Mutating a nanobody against a toxin domain

Target sequence: MDTNFDGWKPAQCLFLEAKAKYDQFFKDGEPNDFYKNIKLKGKRSGYDSMINQARRQNLVCETLDNIPKSHWHFLEPISYEYFLTAFSMFPNITVFNTKL

Starting nanobody sequence: QVQLVESGGGLVQAGGSLRLSCAASGSIPSDAVGGWYRQAPGKERELVAAITDGGDTYYADSVKGRFTISRDNAKNTVYLQMNSLKPEDTAVYYCNFWYEERIGGIDAIINYWGKGTPVTVSS

Backbone model:
Amino acid sequence: MDTNFDGWKPAQCLFLEAKAKYDQFFKDGEPNDFYKNIKLKGKRSGYDSMINQARRQNLVCETLDNIPKSHWHFLEPISYEYFLTAFSMFPNITVFNTKL
Amino acid sequence: QVQLVESGGGLVQAGGSLRLSCAASGSIPSDAVGGWYRQAPGKERELVAAITDGGDTYYADSVKGRFTISRDNAKNTVYLQMNSLKPEDTAVYYCNFWYEERIGGIDAIINYWGKGTPVTVSS
């Protein structure tokens, strides 16, 4: 598993994301209809943009043999708990609840 | 510093109409989302309507078909036309602009809130 380097941990952080004040987009622990469905800047909803950002970062890590990782820090607890679960399909993403 | 000034609230009989206005007195990003929230006594603040810079709108189910949000981007002003008002629409109405900004590597939602304008709908 770790045969590449004696005494080394192979984890590297390629992406560091911090997300502040996102709990306002949740109702009863779920994305509200606005965040999930209303397109911003004529493109994606805020929710779809968040998922797409994670998906793209995970894909970059996959093309680099899953060695680099992406660390996501949500500053508020509701968005943290939601995206911890929602990003579980992205093996190169780790989600943290980081308080200021 | 940005200040939001609401106007147009007041006392109205059920079935009547009011038009709320909210003007920003400062620099707000052109892609900011405008919105109206309301808070009735003893209740949590709730999102009533929102409008994007491109004109896409959202309405809470309780106001669909009765309320219309609009904006004038040149004036940084958002409007809420409230028709067929009901006593349960009684609340303080707050305007809001928000946008996402990347500050020192942090994606943060920046909110500007108005001071609120009271609306009372009598039966």

The target is a restriction endonuclease fold toxin 5 domain-containing protein from Morganellaceae. The site runs from a strand, Leu16 to Ala20, through Lys21 to a helical patch of Tyr22, Gln24 and Phe25. It also takes in helical Asp33, Phe34 and Asn37, and loop residues Lys27 and Ile38 to Lys41. The nanobody's CDR3 lies along the strand, while CDR2 and nearby residues gather around the target's Phe34. Numbering is sequential along each chain, rather than by an antibody scheme.

All structures and binding effects here are model predictions, not experimental findings. Each round mutates the nanobody's baseline, the best design so far, and only an improvement is carried forward.

Round 1 tries T52Y/Y58F/D107N. In CDR2, Thr52 grazes the target's Phe34 and Ile38 to Leu40, and Tyr58 rests on Asp33, Phe34 and Ile38. In CDR3, Asp107 sits near the like-charged Glu17, pairs its backbone with Ala18 and Ala20, and forms a salt bridge to Lys19. The modelled interface after these mutations is much less stable. No reliable pose emerges, so losing the salt bridge and crowding position 52 are only suspects.

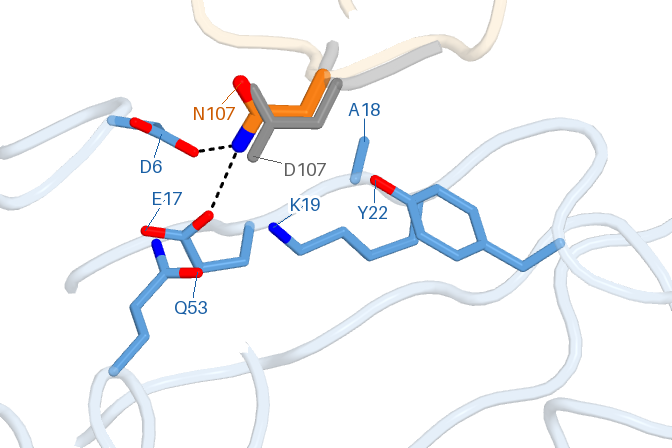
D107N near the target's Glu17, Lys19 and Tyr22, with the old side chain gray, the new one orange and target residues blue. These views use one predicted model apiece and draw its polar contacts as dashes; the text counts only contacts that most of the models share.

Round 2 tries Y58W/G105T/I106V. Tyr58 covers the target's Asp33, Phe34 and Ile38, while in CDR3 Gly105 skims Ala18 and Ile106 leans on it. Binding-wise, the variant is predicted to be improved, and it becomes the baseline. Trp58 keeps the old contacts and hydrogen-bonds to Asp33. Thr105 reaches Leu16 and makes a backbone hydrogen bond with Ala18, where Val106 still rests. The broader ring and extra strand pairing may outweigh a new, repulsive approach of the nanobody's Arg102 to Lys19.

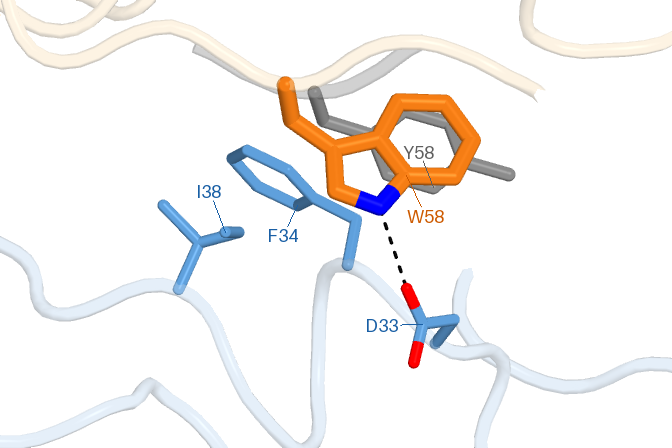
Y58W beside the target's Asp33, Phe34 and Ile38.

Round 3 tries T105L/V106P/I109F, all in CDR3. Thr105 and Val106 lie on the target's strand at Leu16 and Ala18. Ile109 hydrogen-bonds to the Ala20 backbone and nestles against Lys21, Tyr22, Gln24 and Phe25. Computationally, this nanobody binds far less favorably than the baseline, and it cannot be placed with confidence. Proline may distort the strand pairing, or phenylalanine may be too large for its niche.

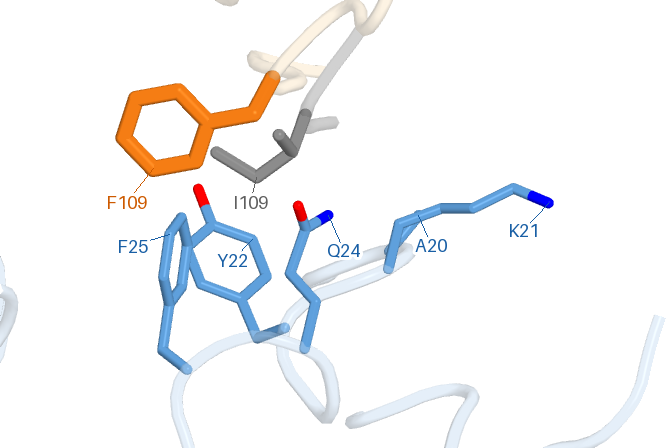
I109F laid onto the earlier design's pose, by the target's Tyr22, Gln24 and Phe25.

Round 4 tries D53A/D107V. Asp53 in CDR2 just brushes the target's Lys41, and Asp107 touches Tyr22 and forms its salt bridge with Lys19. With these mutations, recognition of the target is expected to deteriorate. Ala53 makes no lasting contact, and Val107 keeps only the backbone bonds to Ala18 and Ala20. Both mutations remove a negative charge near a lysine, which probably costs more than escaping Glu17 saves.

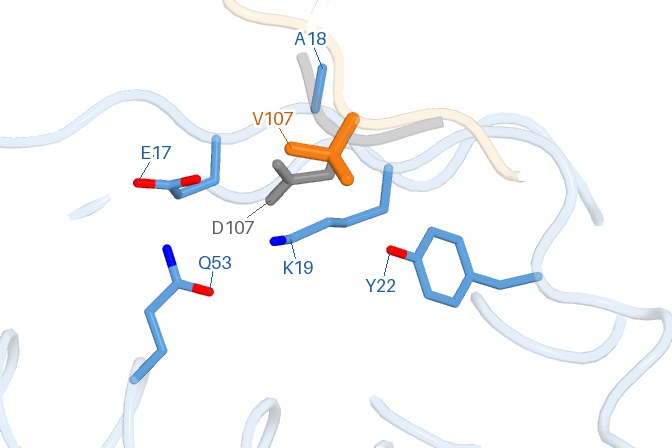
D107V facing the target's Glu17, Lys19 and Tyr22.

Round 5 tries W98I/A108I/I109P in CDR3. Trp98 lies against the target's Phe25 and Phe34, Ala108 hardly reaches Ala20 and Tyr22, and Ile109 fills the niche from Lys21 to Phe25. Against the baseline, the predicted advantage goes to the variant by a wide margin, and all three mutations are kept.

Ile98 still meets both phenylalanines, and Ile108 gains Ala20 and Lys21. Pro109, lacking an amide hydrogen, gives up the backbone bond to Ala20 but keeps the side-chain contacts. Elsewhere, the nanobody's Ala50 shifts from Phe34 to Ile38, Trp58 gains Asn37, and Asp31 loses a salt bridge to Lys41. A smaller residue at 98 and a stiffer, better-filled loop may let the nanobody settle more snugly, though the credit cannot be divided.

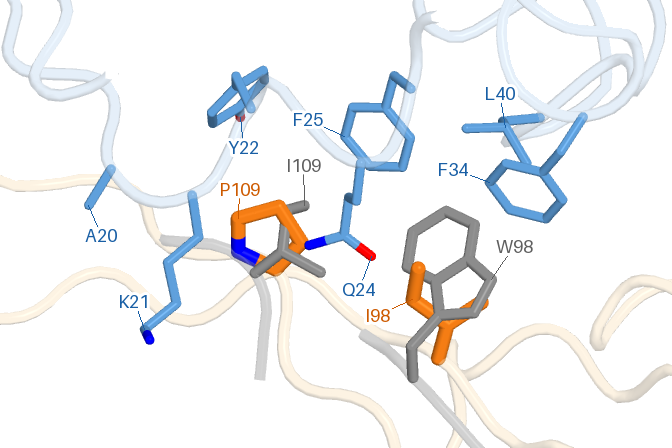
I109P and W98I with the target's Tyr22, Gln24, Phe25 and Phe34.

Round 6 tries W58N/I98W/P109M. Trp58 spans the target's Asp33, Asn37 and Ile38, Ile98 meets Phe25 and Phe34, and Pro109 sits against Lys21, Tyr22, Gln24 and Phe25. Honestly, the modelled mutant looks like a big step backward, with no dependable pose. Removing a broad ring, restoring bulk at 98 and loosening the loop could each contribute.

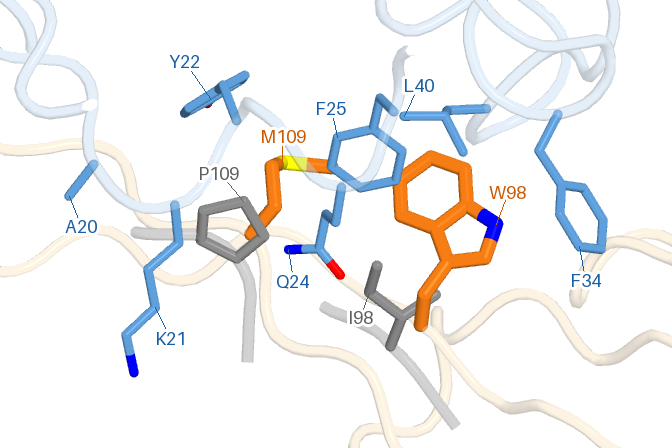
P109M and I98W near the target's Tyr22, Phe25 and Phe34.

Round 7 tries A50W/D56N/W58I in CDR2. Ala50 touches the target's Ile38, Asp56 grazes Gly42, and Trp58 covers Asp33, Asn37 and Ile38. The predicted interface after these mutations is far less stable. Trp50 reaches Phe34 and Ile38, but Ile58 holds only Ile38, Asn56 has no steady partner, and the nanobody's framework Leu47 loses Phe34. A large ring at 50 seems a poor substitute for one at 58, perhaps because it displaces its neighbors.

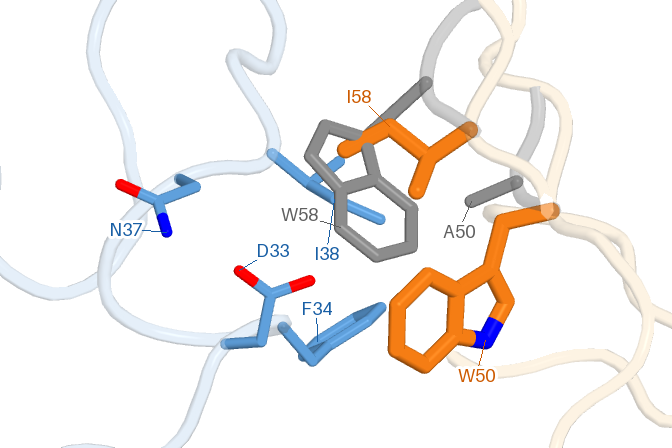
W58I and A50W against the target's Asp33, Phe34, Asn37 and Ile38.

Round 8 tries D31E/I98W/V106F. Asp31 in CDR1 now only skims the target's Lys41, Ile98 contacts Phe25 and Phe34, and Val106 rests on Ala18. In the model, binding is severely impaired, and no convincing pose is found. Tryptophan at 98 was accommodated in the earlier designs, so any crowding would depend on the remodelled loop. Phe106 could equally be responsible.

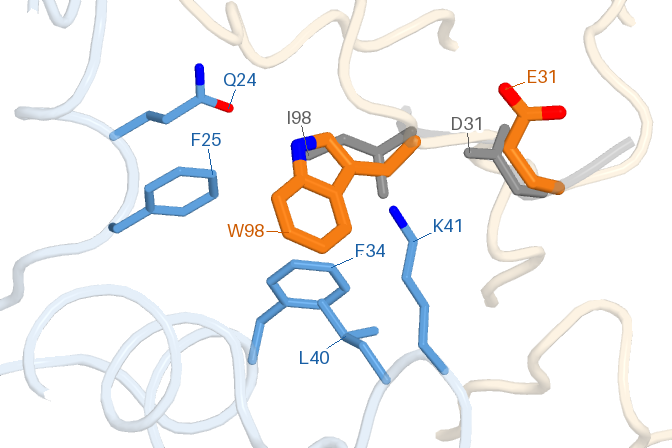
I98W and D31E laid onto the earlier design's pose, near the target's Phe25, Phe34 and Lys41.

Round 9 tries D31Q/A50W/I108A. Asp31 is at the fringe by the target's Lys41, Ala50 touches Ile38, and Ile108 lies on Ala20 and Lys21. The computed binding is much less favorable than the baseline's. Gln31 finds no regular partner, Ala108 scarcely reaches the target, and Trp50 again contacts Phe34 and Ile38. Both variants with Trp50 fall far behind, which hints that this position needs to stay small, although the lost packing at 108 may also matter.

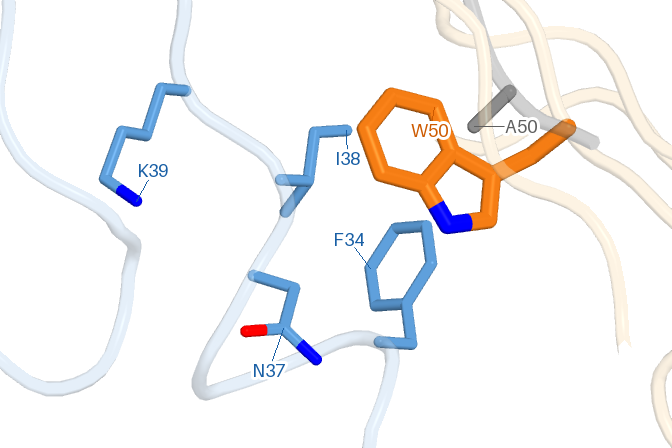
A50W next to the target's Phe34, Asn37 and Ile38.

Round 10 tries G34A/T105G. The nanobody's Gly34 in CDR1 has no steady target contact, and Thr105 by now only brushes the target's Leu16, Glu17 and Ala18. Recognition is predicted to improve with these mutations, making this the new baseline. Ala34 stays off the target and Gly105 merely grazes Ala18, so contacts do not explain the gain. Alanine might steady the nanobody's fold, or glycine might ease the CDR3 turn.

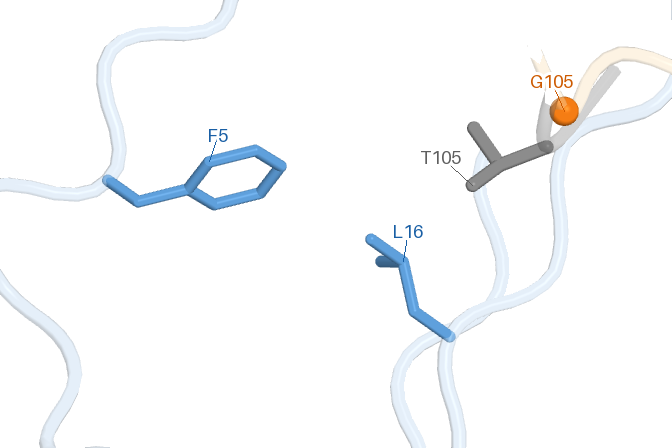
T105G near the target's Phe5 and Leu16.

Round 11 tries D31I/D107N/I108N. Asp31 skims the target's Lys41, Asp107 pairs with the strand and with the charge of Lys19, and Ile108 leans on Lys21. In predicted binding, the advantage goes to the baseline. Asn107 keeps the backbone bonds and touches Tyr22, but offers Lys19 only a neutral hydrogen bond. Asn108 moves to Ala20 and Ile31 has no stable contact, while Val106 loses Ala20 and Pro109 loses Lys21. A hydrogen bond probably cannot replace the charge pair, and the loop also seems to fit more loosely.

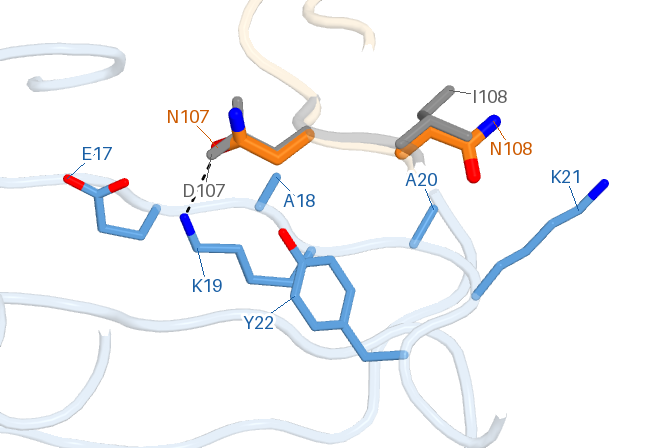
D107N and I108N along the target's Glu17 to Tyr22.

Round 12 tries V33L/R102K. Val33 in CDR1 sits on the target's Phe34, and Arg102 in CDR3 lightly touches Leu16 and Glu17. This mutant looks like a large step backward in the predictions. Leu33 reaches Ile38 and Leu40 as well as Phe34, while Lys102 has no persistent contact. Touching more residues need not mean fitting better, and the longer leucine may wedge the surfaces apart.

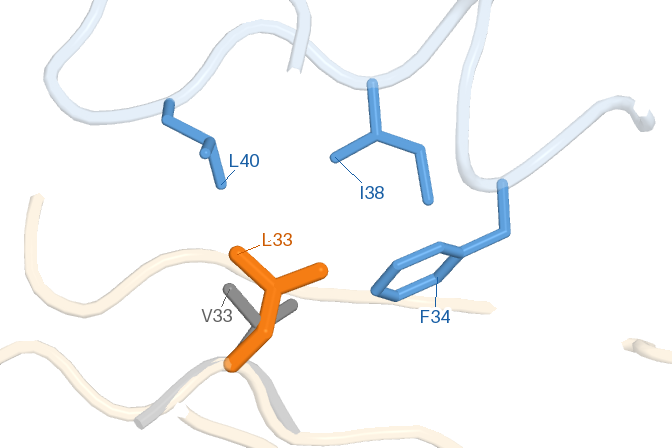
V33L among the target's Phe34, Ile38 and Leu40.

Round 13 tries D107W/I108A. Asp107 holds the salt bridge to the target's Lys19, and Ile108 rests against Lys21. The interface is predicted to be less stable afterward. Trp107 retains just the backbone bonds, and Ala108 touches Ala20 instead of Lys21. The likely cost is letting go of both lysines, with nothing gained from the large ring.

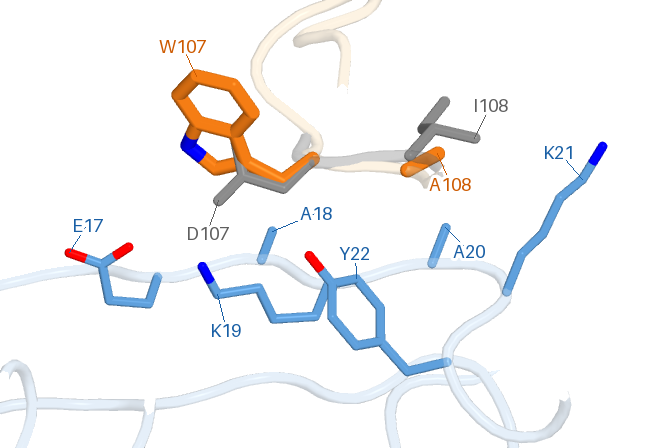
D107W and I108A by the target's Lys19, Ala20 and Lys21.

Round 14 tries V33M/E100T/N111D. Val33 contacts the target's Phe34, and in CDR3 Glu100 hydrogen-bonds to Tyr22 and Asn111 to Gln24. Binding-wise, the modelled variant is badly impaired, and its pose is too uncertain to read. A longer side chain at 33 is again a suspect, but both hydrogen-bonding positions change too.

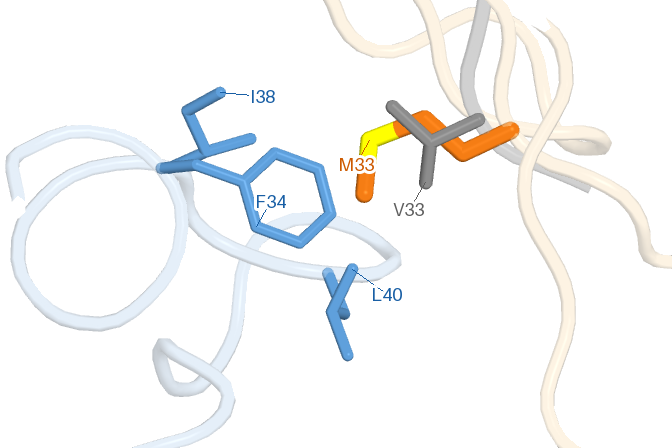
V33M near the target's Phe34, Ile38 and Leu40.

Round 15 tries E100M/R102H/I108V. Glu100 bonds to the target's Tyr22, Arg102 brushes Leu16 and Glu17, and Ile108 lies on Lys21. Computationally, this nanobody binds comparably to the baseline, which stays in place. Met100 only grazes Tyr22, His102 makes no steady contact, and Val108 keeps Lys21. Unless the effects cancel, the Tyr22 hydrogen bond and the arginine are dispensable, and a smaller branched residue serves at 108.

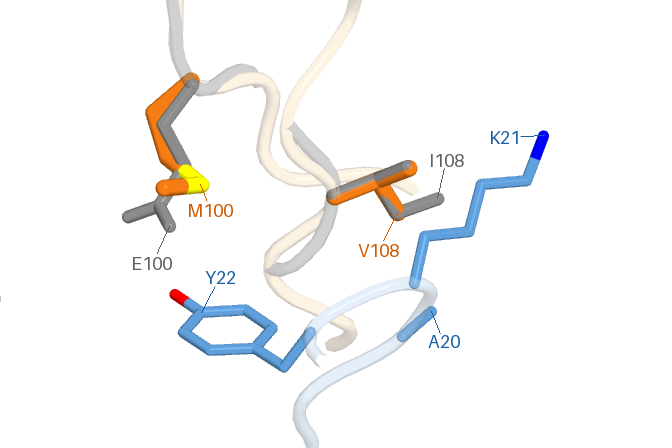
I108V and E100M beside the target's Ala20, Lys21 and Tyr22.

Round 16 tries T52S/D107L. Thr52 lightly touches the target's Ile38 and Lys39, and Asp107 bridges to Lys19. With this pair, the model expects recognition to deteriorate. Ser52 stays marginal, by Lys39 and Lys41. Leu107 keeps the backbone bonds and lies along Lys19, but cannot pair with its charge. Every neutral replacement at 107 belongs to a losing variant, which points to the charge, though none is tested alone.

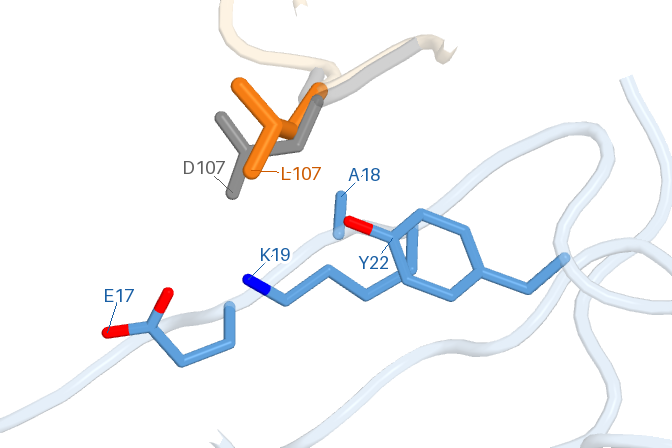
D107L with the target's Glu17, Lys19 and Tyr22.

Round 17 tries R102V/N111Y. Arg102 skims the target's Leu16 and Glu17, and Asn111 hydrogen-bonds to Gln24. The predicted advantage lies heavily with the baseline. Val102 makes no lasting contact, and Tyr111 trades the hydrogen bond for packing against Gln24 and Phe25. Pro109 swaps its own packing on Gln24 for a backbone hydrogen bond. Since position 102 seems to tolerate histidine, the bulky tyrosine is the likelier cause.

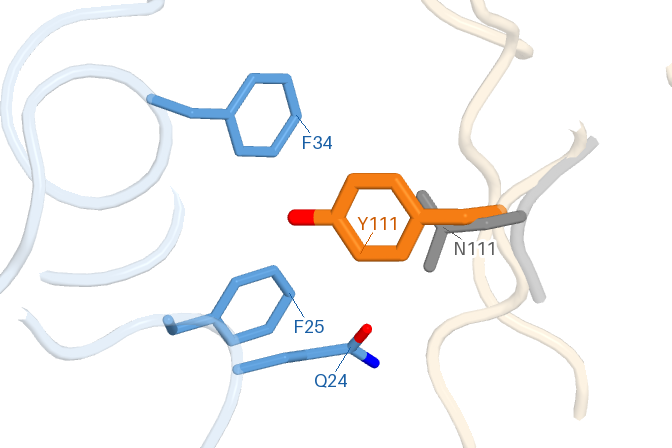
N111Y by the target's Gln24, Phe25 and Phe34.

The best design overall comes from round 10 and carries G34A/Y58W/W98I/I106V/A108I/I109P. It is predicted to bind far better than the start, with a confidently modelled interface.

Final nanobody sequence: QVQLVESGGGLVQAGGSLRLSCAASGSIPSDAVAGWYRQAPGKERELVAAITDGGDTWYADSVKGRFTISRDNAKNTVYLQMNSLKPEDTAVYYCNFIYEERIGGVDIPINYWGKGTPVTVSS

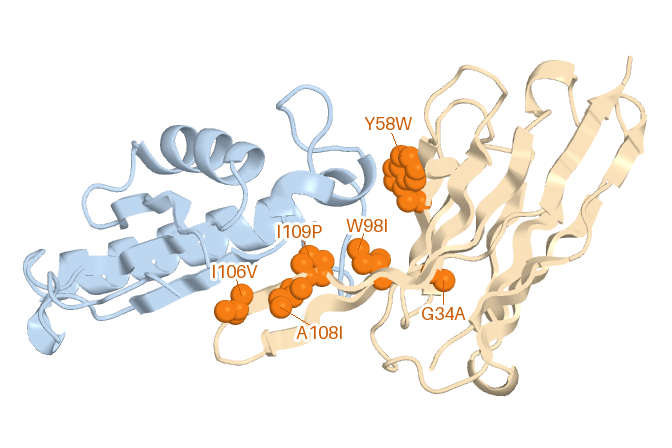
The whole final complex, with the target pale blue, the nanobody pale orange and side chains that differ from the start as orange spheres.

For this target, the predictions favor a CDR3 that pairs with the backbone of Ala18 and Ala20, with Asp107 bridging to Lys19 despite nearby Glu17. Around it they favor compact nonpolar side chains: Val106 on the two alanines, isoleucine or valine at 108 on Lys21, and Pro109 against Lys21, Tyr22, Gln24 and Phe25. Asn111 supplies a small polar partner for Gln24.

The target's Phe25, Phe34 and Ile38 form a hydrophobic patch, best met in these models by the nanobody's Ile98, Val33, Leu47 and small Ala50, with broad Trp58 across Asp33, Asn37 and Ile38. Framework Glu44 adds a salt bridge to the target's Lys27, while nanobody positions 100 and 102 look more forgiving. The predictions argue against neutralizing 107, shrinking 58, putting alanine or asparagine at 108, and adding bulk at 33, 50, 98, 109 or 111. Because the mutations always come in groups, each preference remains an inference.